A histidine, the only one in its chain, sits on a strand just ahead of a run of four serines, with a patch of phenylalanines and other nonpolar side chains nearby. This is the binding site on the target, the H/ACA RNA-protein complex protein Gar1 from TACK group archaea. The binder is a nanobody of 118 residues.

Target sequence: MESKPRLGAALHVSSSSGNLILKAEGKIRIGDAVYDGDGAKVGTVFDIFGPVSTPFVSVKPRVNAPERYVGAPLFSSRGRG

Starting nanobody: QVQLQESGGGLVQPGGSLRLSCAASGSSFYIDIMGWYRQVPGKERELVATIIGETEKVFADSARGRFTISRGNAKNTVYLQMNNLKPEDTAVYYCWSYDDGYPGGQTWGQGTQVTVSS

Structure prediction before any mutation:
Amino acid sequence: MESKPRLGAALHVSSSSGNLILKAEGKIRIGDAVYDGDGAKVGTVFDIFGPVSTPFVSVKPRVNAPERYVGAPLFSSRGRG
Amino acid sequence: QVQLQESGGGLVQPGGSLRLSCAASGSSFYIDIMGWYRQVPGKERELVATIIGETEKVFADSARGRFTISRGNAKNTVYLQMNNLKPEDTAVYYCWSYDDGYPGGQTWGQGTQVTVSS
């Protein structure tokens, strides 16, 4: 049984957007759903920026107080379509 | 209209040090993501270091242990301290910022040349 791919750990909440910022550890696309370690949806990929091979990711949160995820692993929508 | 101005480049001997500075203008707001890329002619720009917020730092493998990135006392100012420089570090260094609060949020400086040669 395949587990959801780790997207990376949340590093920061952007002061301008409120989005979670992380460094991607795998493939991602704008619009992909993002989940916490319990499988609950945290938000969606809003933008991808920085280096081509190891980009940074901005995640638009669907949860309140996204700061609580800083330092926590987040997971991609891969395998859920 | 964020504008980035780099300074501090120059010629240095192997083993030497340089400190690059970047100041952003055109924004009264805190820029969460600032950093440095470099480019050798004929190659793509590569990340050197990024500072995210006040404390989160990401380095390329080639920079880890030799370079540090910090924010200055002046708003939206960052420094790249480069120690133990090698000929392989010769490149044009670009300040870079990203603000995901609006479309096209990436901004690049004009670049400053760093040359490491005996």
């Amino acid at each position: 049984m395949e587990s959801k791919p780790r997207l990376g750990a949340a590093l920061h909440v952007s002061s301008s957007s409120g989005n979670l910022i992380l460094k991607a550890e795998g493939k991602i696309r704008i619009g992909d759903a993002v989940y916490d370690g319990d499988g609950a949806k945290v938000g969606t990929v809003f933008d991808i920026f920085g280096p081509v091979s190891t980009p940074f990711v901005s995640v638009k949160p669907r949860v309140n107080a996204p700061e609580r995820y800083v330092g926590a692993p987040l997971f991609s929508s891969r395998g859920r379509g | 209209q964020v504008q980035l101005q780099e300074s501090g480049g120059g010629l240095v001997q192997p083993g030497g040090s340089l400190r690059l500075s970047c100041a952003a203008s055109g924004s009264s707001f805190y820029i969460d993501i600032m950093g440095w890329y470099r480019q050798v002619p004929g190659k793509e720009r590569e990340l050197v270091a990024t500072i995210i917020g006040e404390t989160e730092k990401v380095f390329a493998d080639s920079a880890r242990g030799r370079f540090t990135i910090s924010r200055g006392n002046a708003k939206n100012t960052v420094y790249l301290q480069m120690n133990n420089l090698k000929p392989e570090d010769t490149a044009v260094y670009y300040c870079w910022s990203y603000d995901d609060g609006y479309p096209g949020g990436q901004t690049w400086g004009q670049g400053t040349q760093v040359t490491v040669s005996s």

All structures and changes in binding described here are computed predictions, and none has been confirmed by measurement. Residues are numbered sequentially along each chain, with no antibody numbering scheme. Edited residues belong to the binder, and the residues they touch belong to the target. Each mutant is made from, and compared with, the incumbent, the best design so far.

What does D32H do in CDR1? Asp32 rests against the target's His12, Ser14 and Ser15, and hydrogen-bonds to His12 and Ser15, including the latter's backbone. The mutant scores far below the incumbent. No reliable pose emerges, perhaps because a bulky ring cannot stand in for a compact, charged hydrogen-bond acceptor.

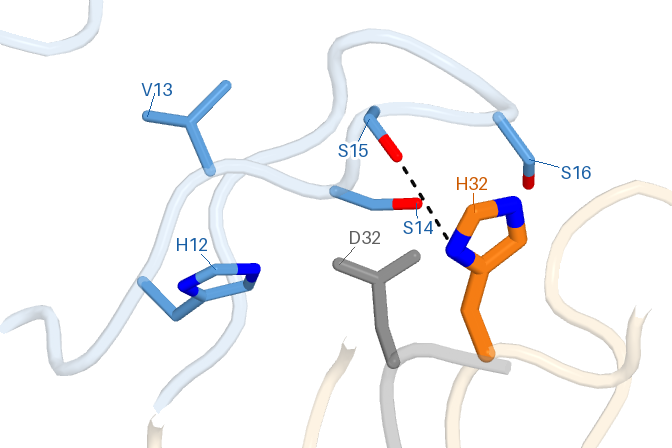
D32H beside the target's His12, Ser14 and Ser15, with the old side chain gray, the new one orange and target residues blue. The close-ups each come from a single predicted structure, whose polar contacts are dashed; the text counts only contacts that most of the models share.

How does D100L fare in CDR3? Asp100 hydrogen-bonds to four target serines: Ser14, Ser16, Ser17 and Ser58. The edit is computed to be unfavorable, and the binder's placement becomes uncertain. Leucine is similar in shape but offers nothing to those hydroxyls, which probably explains the loss.

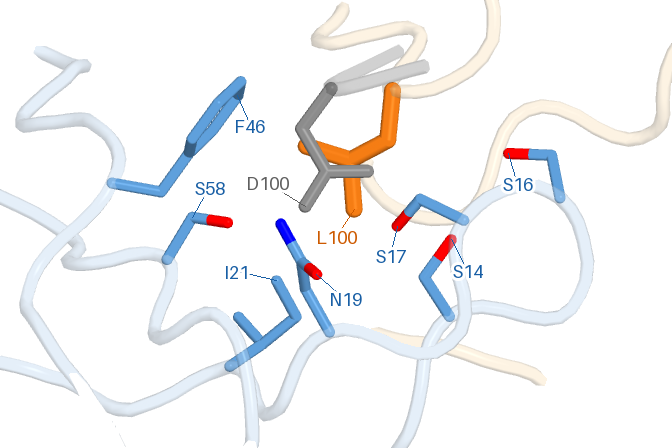
D100L among the target's Ser14, Ser16, Ser17 and Ser58.

What happens with D32G/Y98V/D99T? Besides Asp32, this replaces Tyr98 in CDR3, which lies against Phe49 and hydrogen-bonds to Asp47, and Asp99, which bonds to Ser16. The mutant comes out far behind in the prediction, with no dependable pose. Three hydrogen-bonding side chains change at once, so their shares cannot be separated.

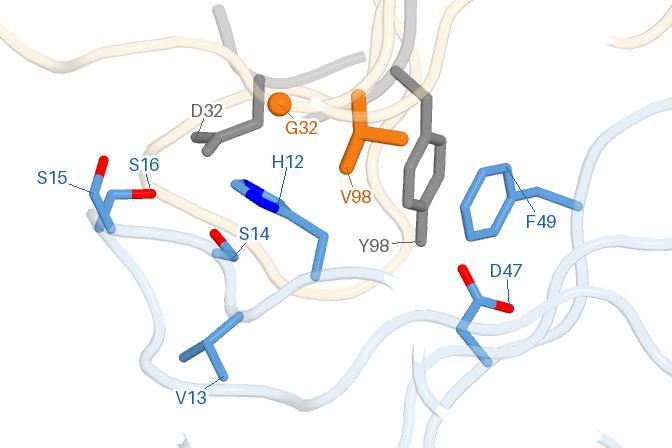
D32G and Y98V with the target's His12, Ser15, Asp47 and Phe49.

And Y30H/Y98I/D100A? Tyr30 in CDR1 only grazes Ser15, while Tyr98 and Asp100 bond to Asp47 and the serines. This combination scores below the incumbent and cannot be placed with confidence. Losing the polar groups at both 98 and 100 is a plausible cause.

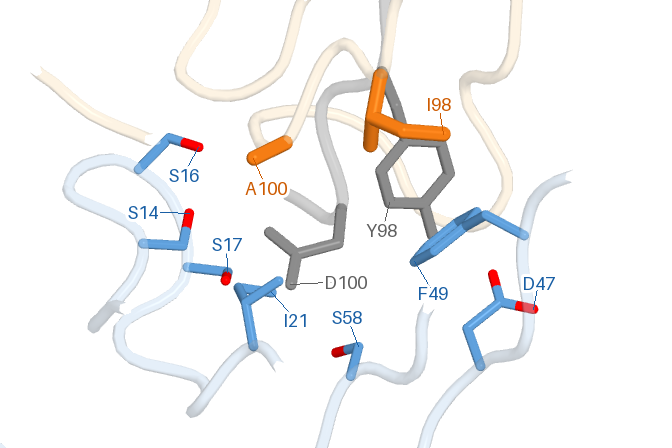
D100A and Y98I near the target's Ser14, Ser16, Ser17, Asp47 and Phe49.

Where does D32S leave the design? It puts a small hydroxyl side chain where Asp32 meets His12 and Ser15. The prediction has it behind, again without a trustworthy pose. Serine can hydrogen-bond, but it likely lacks the reach and charge to hold several partners together.

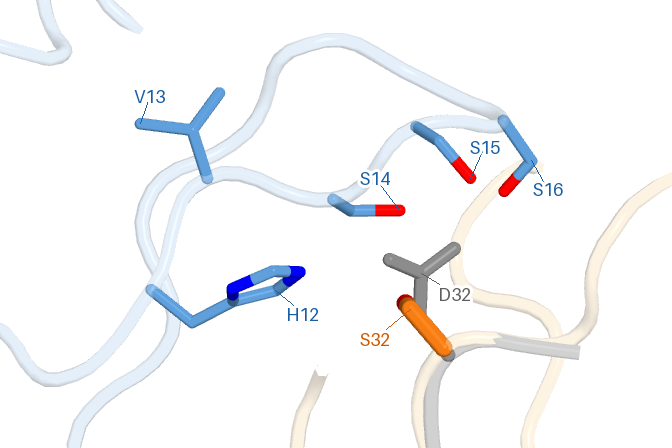
D32S facing the target's His12, Ser14 and Ser15.

What comes of G101R? Gly101 in CDR3 hardly reaches Ser16 and Ser17. The mutant scores above the starting design and becomes the incumbent. Arg101 lies against Ser16, and the binder's Asp32 gains hydrogen bonds to Ser14 and Ser16. The long side chain may cover the serine loop and help settle it against CDR1.

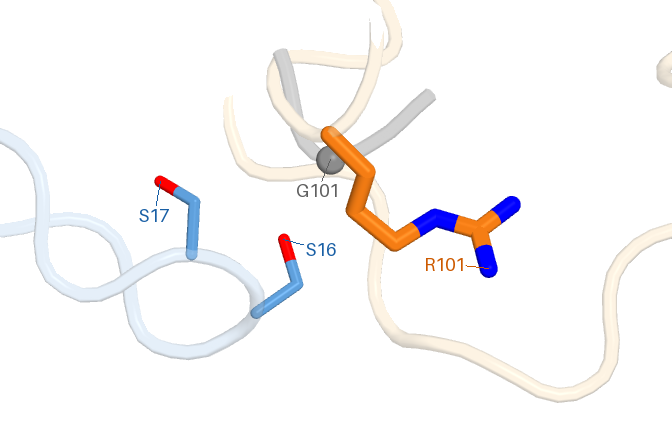
G101R next to the target's Ser16 and Ser17.

How does E56M/V58W/Q106L compare? In CDR2, Glu56 touches Leu11 and Val58 touches Lys23 and Phe56; Gln106 in CDR3 skims Phe49 and Gly50. The set is computed to be unfavorable. Met56 and Trp58 keep the same partners, Leu106 makes no lasting contact, and Asp32 gives up its two new bonds. The added bulk may shift the binder without reaching any new surface.

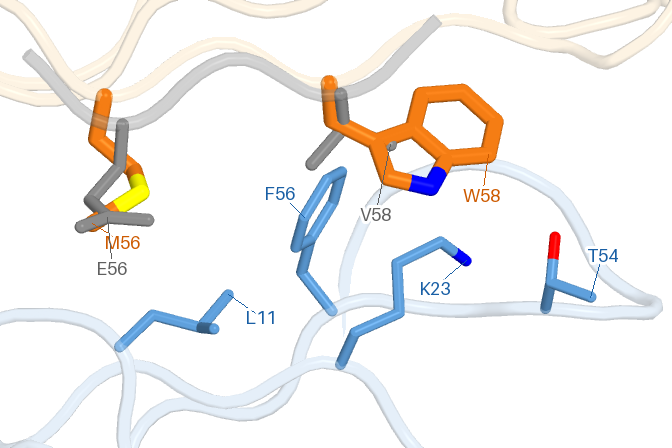
V58W and E56M by the target's Leu11, Lys23 and Phe56.

What is the effect of Y30L? The binder's Tyr30 just brushes Ser15 and Ser16. The mutant scores far below the incumbent. Leu30 brushes the same serines and Asp32 loses its bond to Ser16, too little to explain so large a drop. The tyrosine might help shape CDR1.

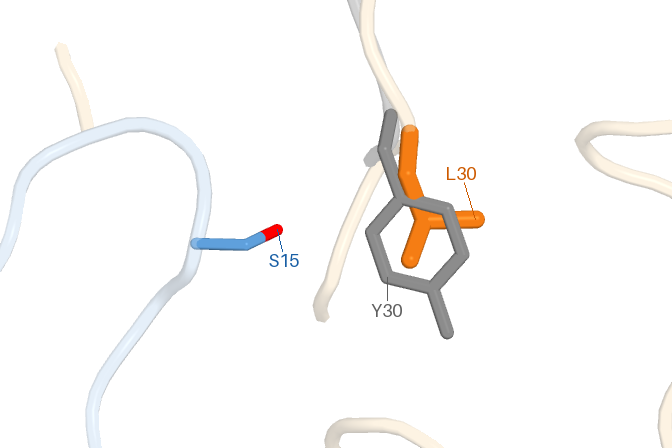
Y30L near the target's Ser15.

What about D32E? Asp32 now hydrogen-bonds to His12, Ser14, Ser15 and Ser16. The mutant comes out about level in the prediction, so the incumbent stays. Glu32 keeps all those partners and adds a bond to the Ser16 backbone, while the binder's framework Tyr37 picks up Pro51. Alongside the histidine, glycine and serine variants, this suggests that the carboxylate matters more than its exact reach.

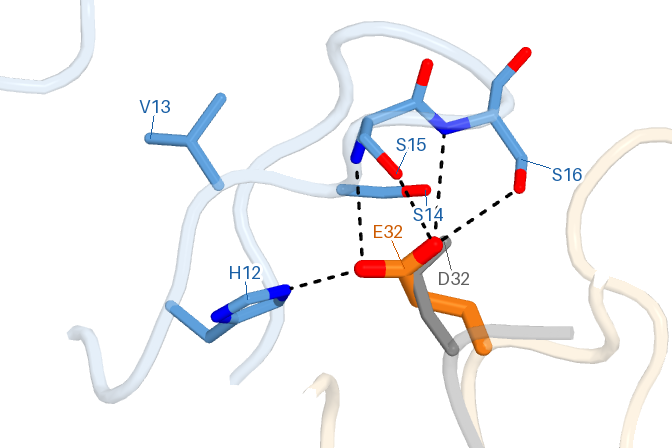
D32E with the target's His12, Ser14, Ser15 and Ser16.

How does I52L/D100Y/Q106R turn out? Ile52 in CDR2 sits against His12, Ile21 and Phe56, Asp100 bonds to Ser14, Ser16 and Ser17, and Gln106 skims Phe49 and Gly50. The mutant falls behind in the prediction. Leu52 trades Phe56 for Leu11, and Arg106 meets Phe49. Tyr100 lies on Ser16, Ser17 and Phe46 but hydrogen-bonds only to the Ser16 backbone, and the binder's Asp32 and Arg101 lose contacts too. The thinner serine network probably outweighs the new packing.

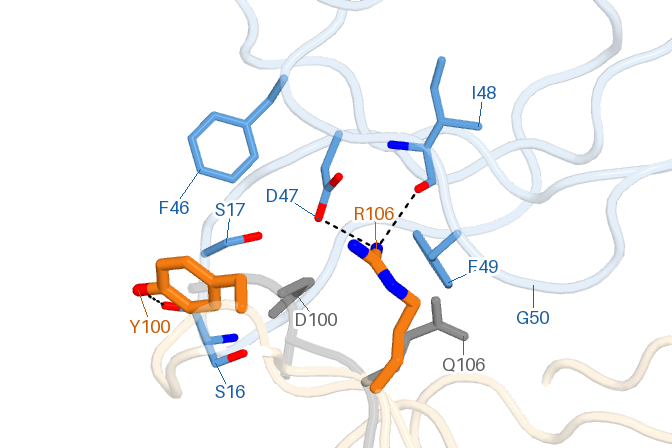
D100Y and Q106R beside the target's Ser16, Ser17, Phe46 and Phe49.

What does G53R bring to CDR2? Gly53 makes only glancing contact with His12. The edit is computed to be strongly unfavorable and leaves no credible pose. There may be no room for a long side chain beside the histidine.

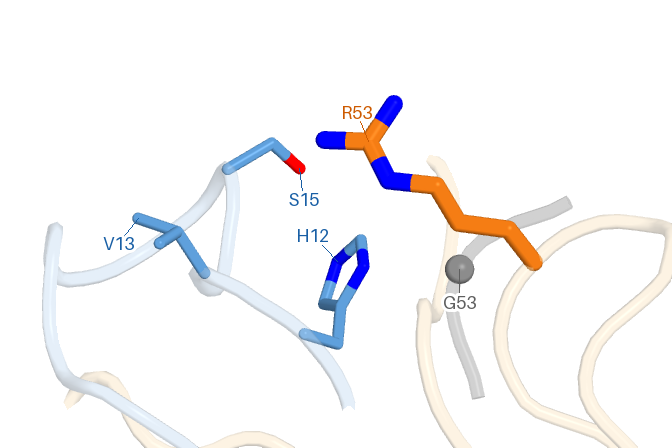
G53R next to the target's His12, Val13 and Ser15.

Does G53S behave differently? It adds a much smaller side chain where the glycine passes His12. This mutant also scores below the incumbent, though less severely. Ser53 presses on His12, while Asp32 loses its packing against His12 and Ser14 and its bond to Ser16. Even serine seems to crowd this spot.

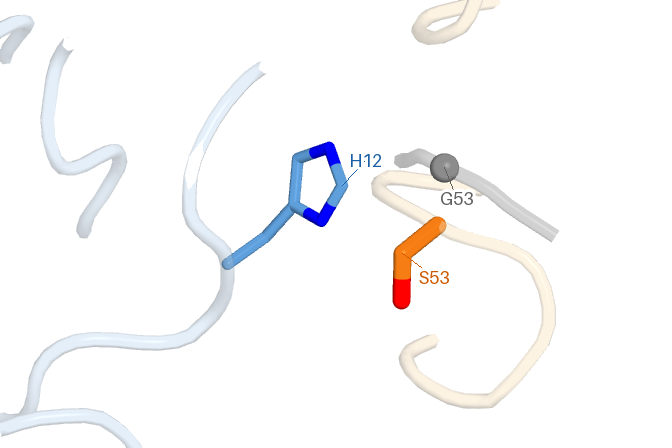
G53S beside the target's His12.

What follows from G53P/E56D/D100G? The old residues graze His12, touch Leu11 and bond to the serine loop, respectively. The prediction puts the mutant far behind. Pro53 and Asp56 hold no steady contact, and Gly100 scarcely reaches the target. The binder's Tyr30 gains contacts with Ser15 and Ser16, but Asp32 loses hydrogen bonds to His12 and Ser15. Weakening both acidic anchors is a likely cause, though no one edit can be singled out.

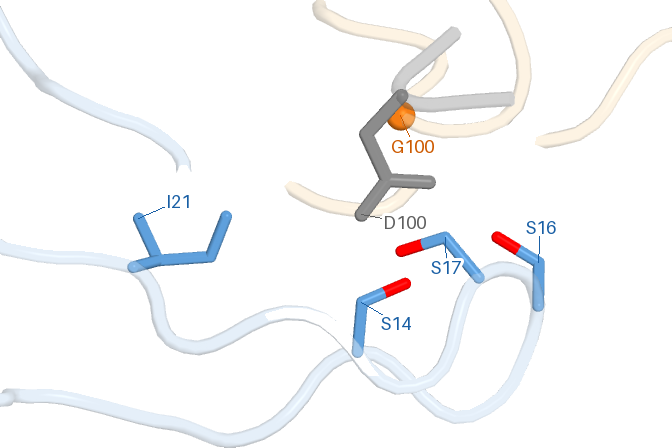
D100G near the target's Ser14, Ser16, Ser17 and Ile21.

How does E56I do by itself? Glu56 has one partner, the nonpolar Leu11. The computed change is essentially neutral, and the edit is not kept. Ile56 touches the same leucine; Arg101 gains Ser17, while Asp32 loses bonds to Ser15 and Ser16. Position 56 apparently does not need its charge.

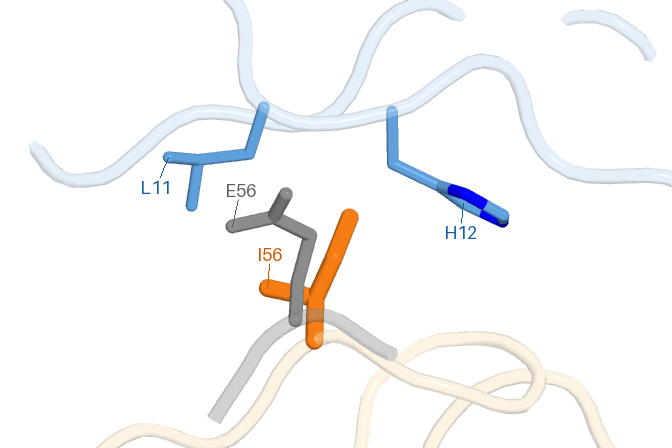
E56I by the target's Leu11 and His12.

And when it comes as E56I/Y98W/D100S? The other two edits replace Tyr98, against Asp47 and Phe49, and Asp100, among the serines. The trio scores below the incumbent. Ile56 stays on Leu11, Trp98 keeps the Asp47 bond and spreads to Ile21 and Ser58, and Ser100 bonds to Ser14 and Ser17 but not Ser16. Since E56I alone is neutral, the cost probably lies in CDR3, despite the tryptophan's wider contact.

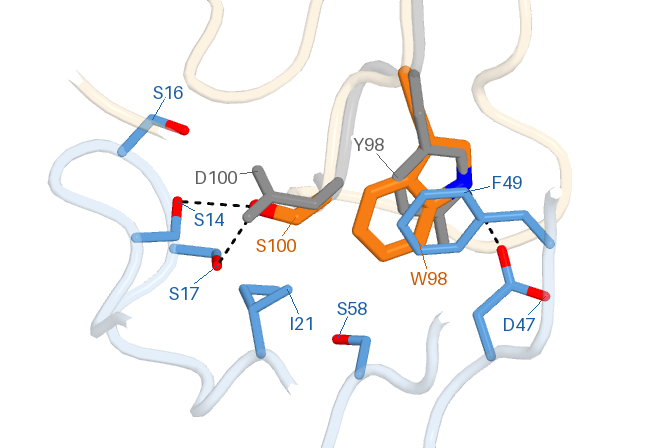
D100S and Y98W with the target's Ser14, Ser17, Ile21, Asp47 and Phe49.

What does Y98I do alone? Tyr98 lies against Asp47 and Phe49 and hydrogen-bonds to the aspartate. The edit is computed to be unfavorable. Ile98 retains Phe49 but loses Asp47 entirely, which suggests that this position needs a long side chain with a hydrogen-bond donor as well as a nonpolar face.

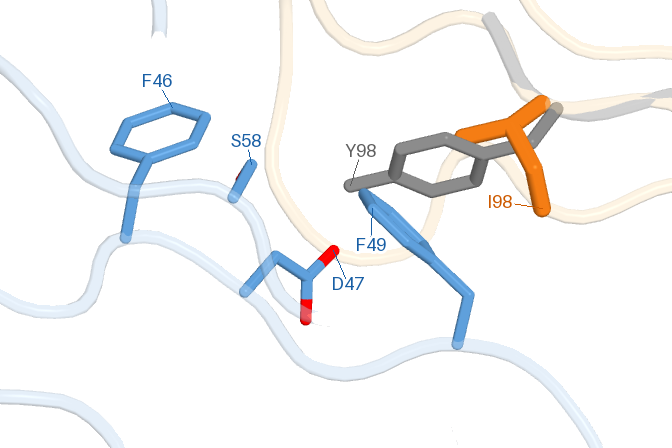
Y98I near the target's Asp47 and Phe49.

How does T50I/I52L/V58I fare in CDR2? All three old residues touch the target's Phe56; Ile52 also meets His12 and Ile21, and Val58 meets Lys23. The mutant comes out ahead in the prediction and becomes the incumbent. Ile50 and Ile58 lie on Phe56, the Lys23 contact goes, and Leu52 spans His12, Ile21 and Leu11, which Glu56 no longer touches. Asp32 now bonds to Ser16 through its own backbone. Slightly larger aliphatic side chains plausibly fit this nonpolar patch better, but the credit belongs to the set.

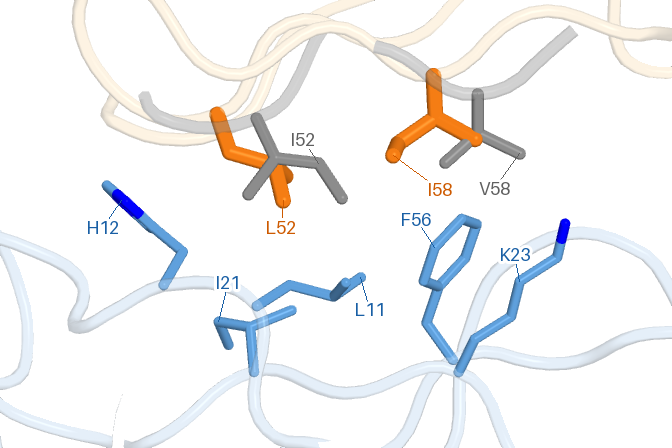
I52L and V58I against the target's Leu11, His12, Ile21, Lys23 and Phe56.

What does I31P/L52W/D100M produce? Ile31 in CDR1 grazes Ser16, Leu52 covers Leu11, His12 and Ile21, and Asp100 bonds to Ser14 and Ser17. The mutant scores far below the incumbent and has no reliable pose. A stiffened loop, an oversized ring and a lost carboxylate could each contribute.

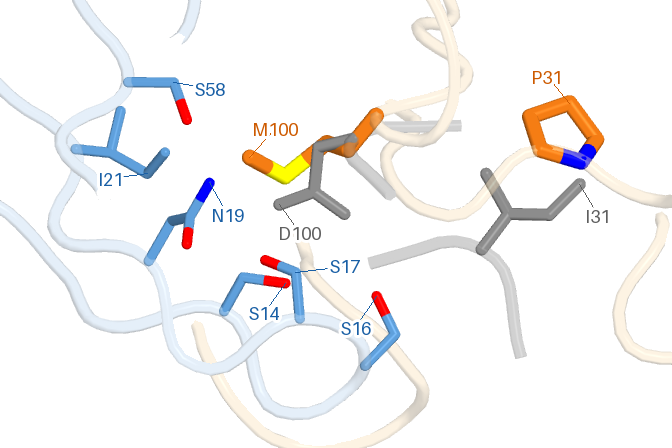
D100M and I31P near the target's Ser14, Ser16 and Ser17.

The best design overall therefore carries T50I/I52L/V58I/G101R. It scores far above the starting nanobody, and its interface is predicted with moderate confidence.

Final nanobody: QVQLQESGGGLVQPGGSLRLSCAASGSSFYIDIMGWYRQVPGKERELVAIILGETEKIFADSARGRFTISRGNAKNTVYLQMNNLKPEDTAVYYCWSYDDRYPGGQTWGQGTQVTVSS

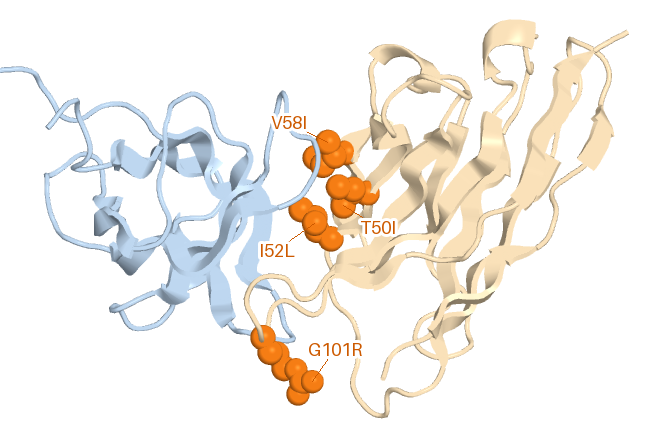
The final complex, with the target pale blue, the binder pale orange and the side chains that differ from the start as orange spheres.

The predictions favor a binder that meets the target's His12 and serine loop with two carboxylates: aspartate or glutamate at 32, and aspartate at 100, where every mutant with a replacement falls behind. Arginine at 101 adds cover for the loop. On the nonpolar side, they favor Ile50, Leu52 and Ile58 together over the target's Leu11, Ile21 and Phe56, and Tyr98 to bond with Asp47 while lying on Phe49, which the binder's Ile33 and Trp96 also touch. Position 56 accepts either glutamate or isoleucine.

They disfavor removing either carboxylate, adding a side chain at Gly53, or replacing Tyr30 with leucine, slight as its contact looks. Tryptophan at 52, 58 or 98 appears only in combinations that fall behind, so extra bulk is a doubtful route to better predicted binding.